Designing a minibinder against a Pseudomonas DUF3077 protein

The starting design is a 79-residue minibinder that lays two helices across the helices of its target, a DUF3077 domain-containing protein from Pseudomonas. A short binder strand pairs with a target strand, and an arginine-rich helix follows alongside a target loop.

Target sequence: MTTDHDLKTVGKTLFGRYDAENIPLFSVSAGVSIEEALEHASCLMGCVRELTLVDSMGDEADVRVWSAHYLGEMAKAIIDDVTIGLKHSRTRP

Starting design: SKPAEKIEKIIQLLERLAKNAKNPRERRPLEQAVQLFKAMLGPESGDFSPAQDRAVILLRADISRVFRRERRRRRRRRQ

Predicted complex (target, then binder):
């Protein structure tokens, strides 16, 4: 039995490149349990699902699409960070 | 288009979604997303949340990069 702890986010994923300098403004924090991180990502994707329903596009369609895009980017960053940590744990003897 | 106007509209929509969230589990990710976008607008757009320093915050803004960019823009306009 491995000692004492759950796998956690590794804090290596950067995102949020929104200007001409293409510098990532945001990051995933290290040390968050994988369970909490994936619950976060799942809730963000739930919002993406709701924002992208055709019947709810209305007058705010562009803002809804932008919001879904950025929330999806956040969820993807979390999943990528979790994935990095899982790959590193598998390849370490 | 102007990036600040786009971000302000996104913030307004995300704040509405957070207010309508059924529980803290659904609300907290949206509140953290709102804080990230507010950080992009800088100090004039609202308060910087101490919550960005908490150990359980999953998504973080690099505030120093946002502040340095805004200070450089102000200095150019004055000169």

Every structure and binding outcome here comes from a computational prediction, and none has been measured. Each design is made from the template, meaning the best design so far. Residues belong to the binder unless labelled as the target's.

We begin with L13->M + F37->Y. L13, in the first helix, rests on target V63 and R64, and F37, in the second, on target Y70 and M74. Predicted binding goes down sharply. Both positions keep their partners and M13 adds target L51 and E60, so the contacts alone don't explain the drop.

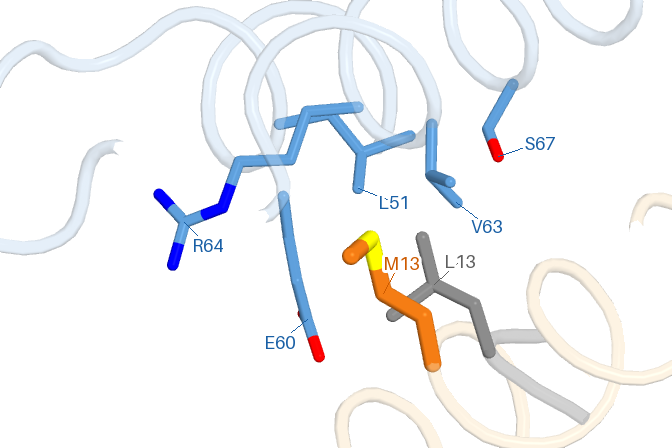
L13->M beside target L51, E60, V63 and R64, with the old side chain gray, the new one orange and target residues blue. Here and below, any dashes link polar atoms that lie close in one sampled model; some don't hold up in repeat predictions, and the text doesn't count them.

In K6->F + M40->L + R60->L, the original K6 touches target W66, M40 touches target Y18 and F26, and R60 pairs its backbone with target S27. The predicted outcome is a large loss of affinity. The binder shifts, and L60 meets target F26 and S29 without that backbone bond. Disturbed strand pairing may outweigh F6's added contacts with target D62 and V63.

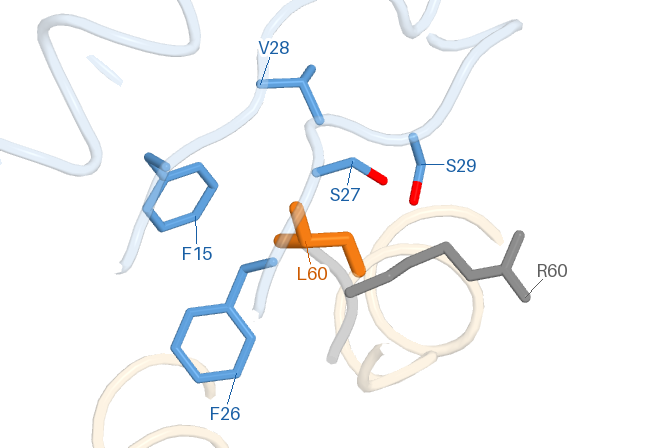
R60->L with target F26, S27 and S29.

I57->H + L58->I + L59->H changes the entry to the strand. I57 and L58 hydrogen-bond to target S29, while the leucines nestle among target F15, V28, V32, M74 and I78. With these substitutions, the binder is expected to bind worse. In a shifted pose, I58 takes over much of L59's site and H59 only grazes the target strand, suggesting that polar histidine suits this greasy patch poorly.

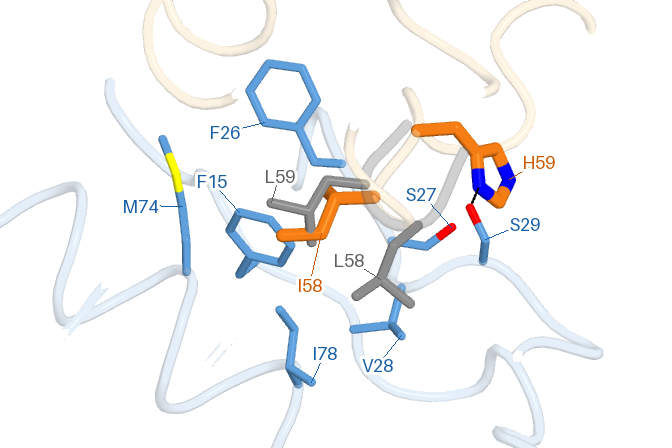
L58->I and L59->H with target F15, F26, V28, M74 and I78.

R25->I + A33->W + I57->T alters a salt bridge to target E39, a contact with target M74 and a backbone bond to target S29, respectively. In terms of predicted binding, it is a long step backward. No reliable pose emerges; tryptophan may be too large for alanine's space, and isoleucine cannot form the salt bridge.

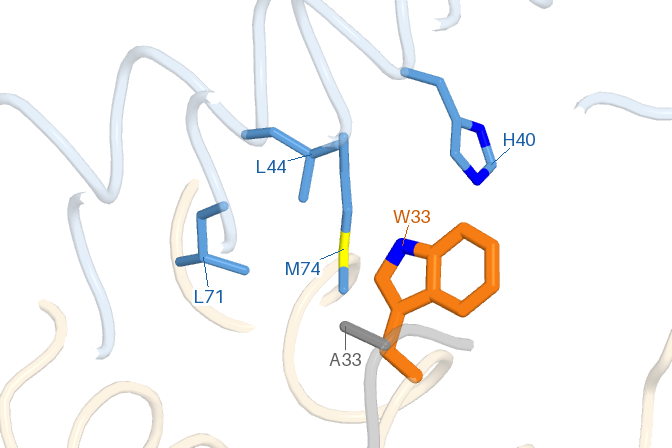
A33->W overlaid on the template's pose, with target H40, L44, L71 and M74.

Next is P3->M + M40->A + R68->K. Of the old residues, only M40 has steady partners, target Y18 and F26. The thing to know is that this design strengthens the modelled interaction, and it becomes the template. A40 keeps both partners, M3 reaches target Y18 and K68 meets target I23. The added packing may help, though no substitution can be credited alone.

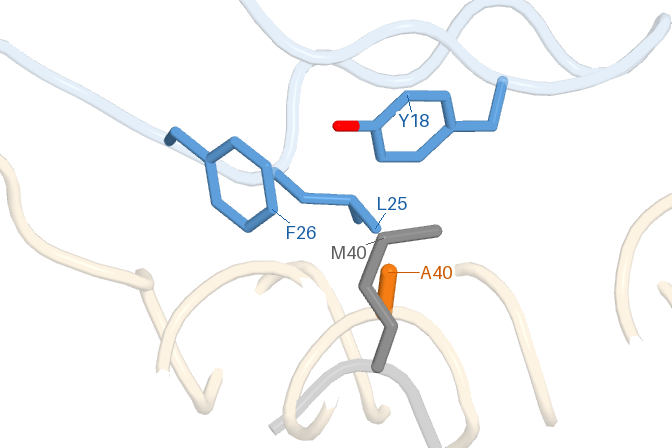
M40->A with target Y18, L25 and F26.

K6->S + L58->P + R60->K changes K6 on target W66, L58 among target V32, A37, H40 and I78, and R60 along target S27 and S29. Computed binding goes down. S6 has no steady partner, P58 loses target A37, and K60 keeps its strand pairing but loses a hydrogen bond to target S29. These small losses plausibly add up.

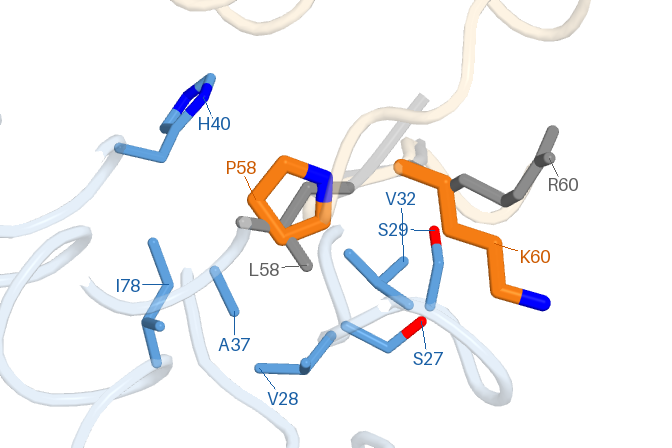
L58->P and R60->K with target S27, S29, V32, A37 and H40.

L36->E + R69->H replaces a leucine lying on target F26 and M74 and an arginine lying along target E21, I23 and L25. The prediction is a large loss of affinity, with no dependable placement of the binder. Burying glutamate's charge against nonpolar side chains is a likely cost.

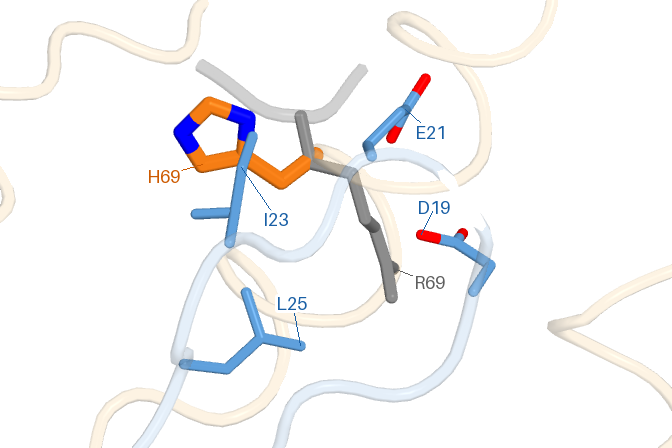
R69->H overlaid on the template's pose, with target D19, E21, I23 and L25.

Before D62->S + R73->A, D62 pairs its backbone with target L25, and R73 forms salt bridges with target D19 and E21. If both are replaced, the binder is predicted to bind far worse. Its position is uncertain, but alanine cannot pair with the acidic loop, which may contribute.

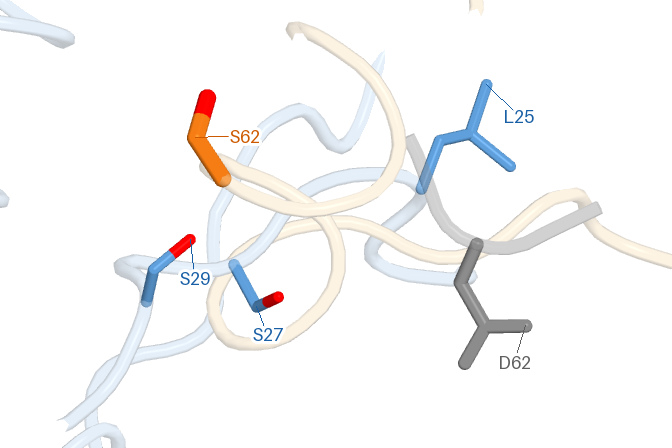
D62->S overlaid on the template's pose, with target L25, S27 and S29.

L17->W + I57->H + D62->V involves L17's contact with target L51 and the other two residues' backbone bonds to target S29 and L25. For modelled binding, this falls far behind the template. The complex is not confidently resolved, so crowding by tryptophan is only one possible cause.

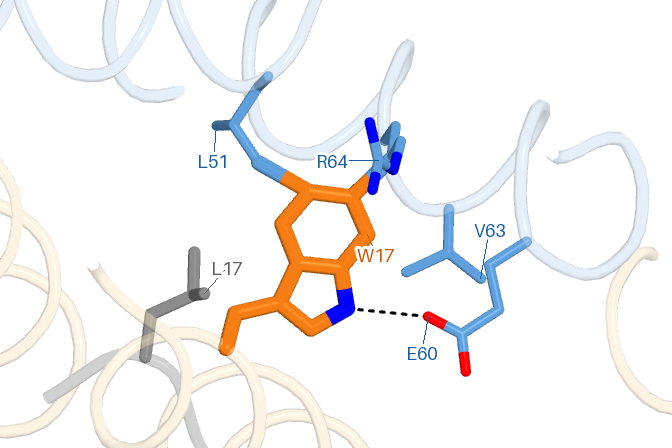
L17->W with target L51, E60, V63 and R64.

R25->E + P29->K sits in the second helix, where R25 pairs with target E39 and P29 touches target H40 and L44. The main point is that it greatly weakens the predicted interaction. No clear pose remains. Glutamate could repel target E39, and lysine may be too long and charged for proline's spot.

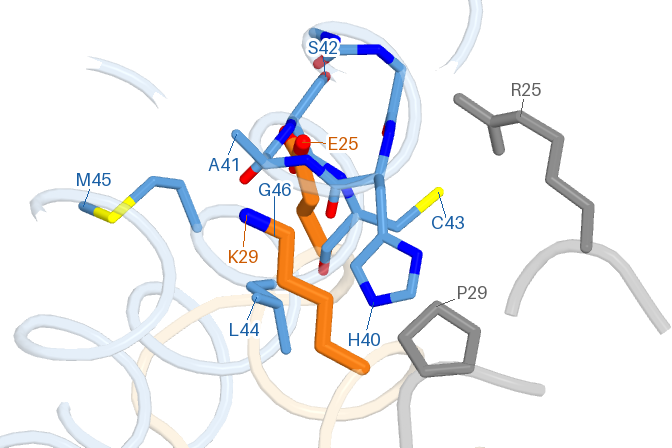
R25->E and P29->K overlaid on the template's pose, with target E39, H40, C43 and L44.

F37->Y + R73->Y changes the ring against target Y18, Y70 and M74 and the arginine bridging target D19 and E21. Predicted binding drops steeply, leaving no trustworthy pose. Both positions have appeared in earlier losses, hinting that an added hydroxyl at 37 or a missing charge at 73 is costly, though neither is tested alone.

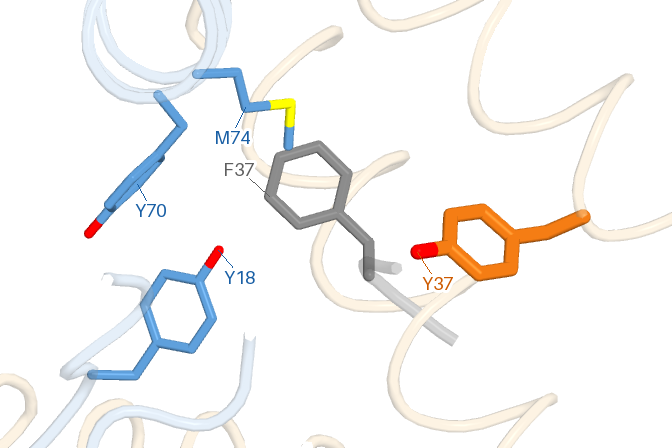
F37->Y overlaid on the template's pose, with target Y18, Y70 and M74.

L58->Y + R60->Y replaces the leucine tucked against target V32 and I78 and the arginine paired with target S27. The computed outcome is a large loss of affinity. The binder has no settled placement, perhaps because tyrosine overfills the leucine's site and displaces the strand.

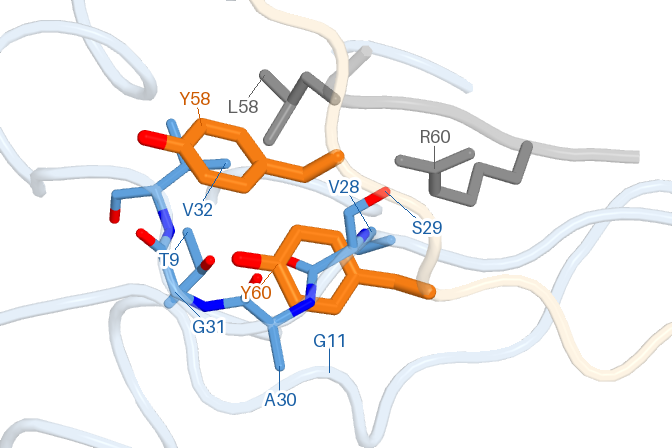
L58->Y and R60->Y overlaid on the template's pose, with target V28, S29 and V32.

In M3->E + V56->I, the outgoing residues touch target Y18 and V32, respectively. If this pair is made, the binder is expected to bind about equally well, and the template stays. Both new residues only brush those partners, suggesting that these contacts matter little.

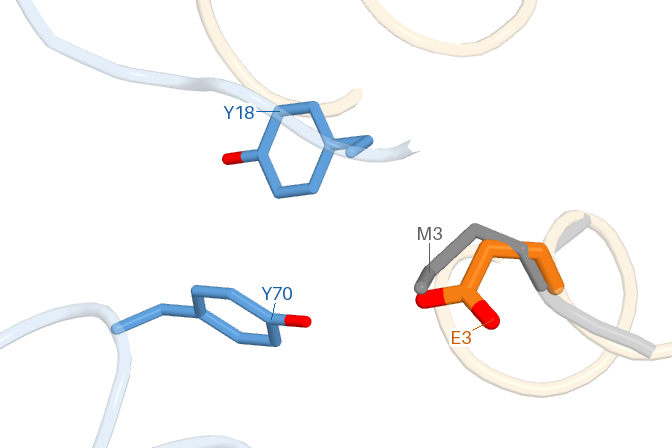
M3->E with target Y18 and Y70.

L13->R + R60->N revisits L13 on target V63 and R64, and R60 along target S27 and S29. In terms of predicted binding, it is a major setback. There is no reliable pose to inspect, but arginine would put a positive charge near target R64 in place of nonpolar packing.

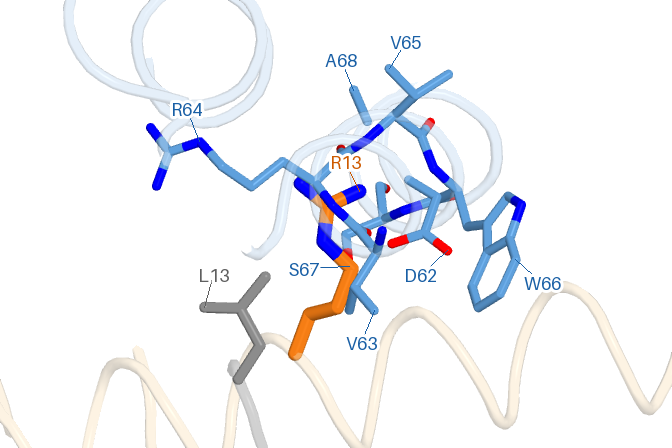
L13->R overlaid on the template's pose, with target V63, R64 and S67.

I10->M + L36->F + R65->Y spans three helices. I10 touches target W66, S67 and Y70, L36 touches target F26 and M74, and R65 touches target I23 and P24. What matters is that the modelled interaction weakens greatly. The arrangement becomes uncertain, possibly because these sites need a particular shape as well as hydrophobicity.

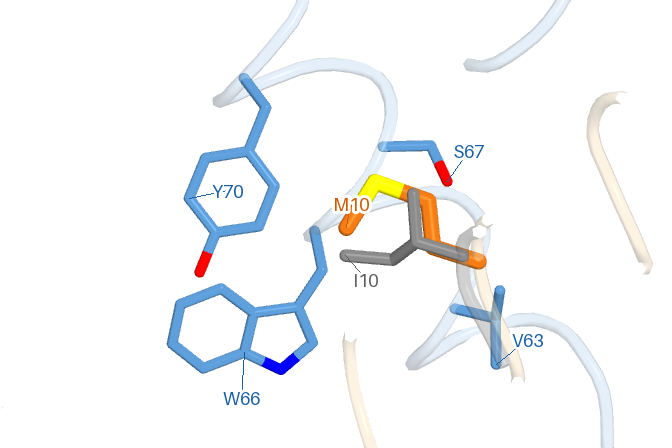
I10->M with target V63, W66, S67 and Y70.

L58->A + L59->V + R60->N shortens both leucines beside target I78 and the arginine paired with target S27. Expected binding goes down. The binder shifts, A58 and V59 lose steady contact, N60 only skims the target, and the backbone bonds from I57 and D62 disappear. The leucines probably help hold the strand in register.

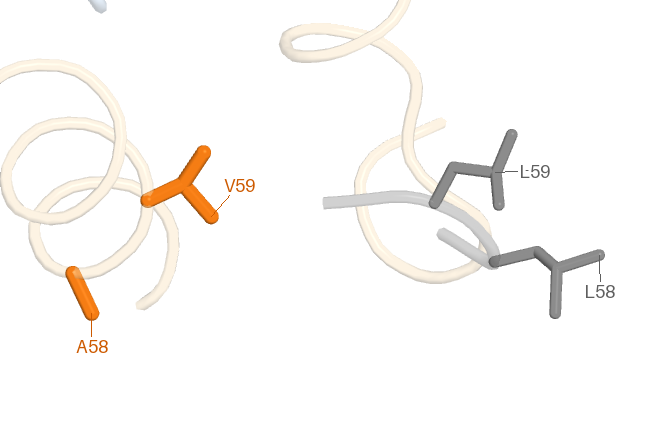
L58->A and L59->V with the old binder overlaid on the new pose, and no target residue close enough to draw.

In P29->V + F67->I, the proline rests on target H40 and L44, while F67 has no steady partner. The predicted outcome is a gain of affinity, making this the template. V29 keeps both contacts and adds target C43, while I67 stays off the interface. K22 gains a salt bridge to target E50, and E26 meets target C43, though it also nears the like charge of target E50. Valine may improve packing and helix geometry, but an indirect effect of I67 is possible.

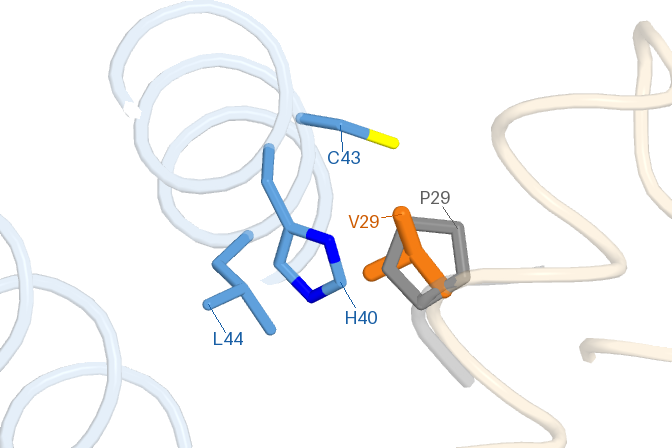
P29->V with target H40, C43 and L44.

That design is the best overall. It carries P3->M + P29->V + M40->A + F67->I + R68->K and is predicted to bind far better than the start, with a confidently modelled interface.

Final design: SKMAEKIEKIIQLLERLAKNAKNPRERRVLEQAVQLFKAALGPESGDFSPAQDRAVILLRADISRVIKRERRRRRRRRQ

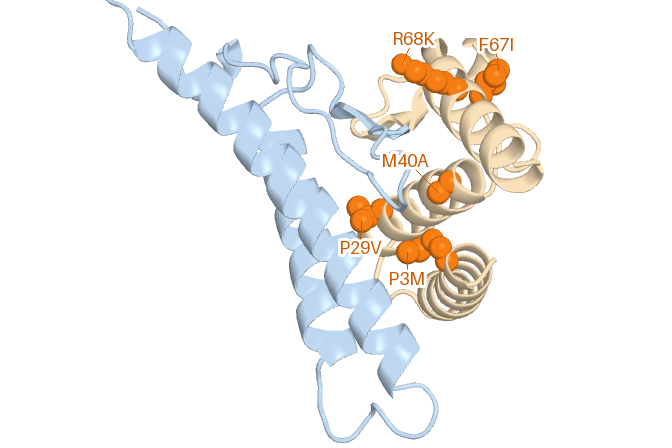
The final complex, with the target pale blue, the binder pale orange and side chains that differ from the start as orange spheres.

For this target, the predictions favor closely fitted nonpolar side chains on the first two helices: I10, L13, L17, L36 and F37, with compact V29, A33 and A40. They also favor leucines at 58 and 59, anchoring a backbone that pairs with target L25, S27 and S29. Around the edge they favor arginine, at 60 on the strand, at 25 facing target E39, and at 69 and 73 facing target D19 and E21.

Because substitutions always come in groups here, these preferences are inferences. The predictions argue against adding charge or bulky rings to the packed surface, shrinking the strand's leucines, and removing the positive charges that face the target's acidic residues.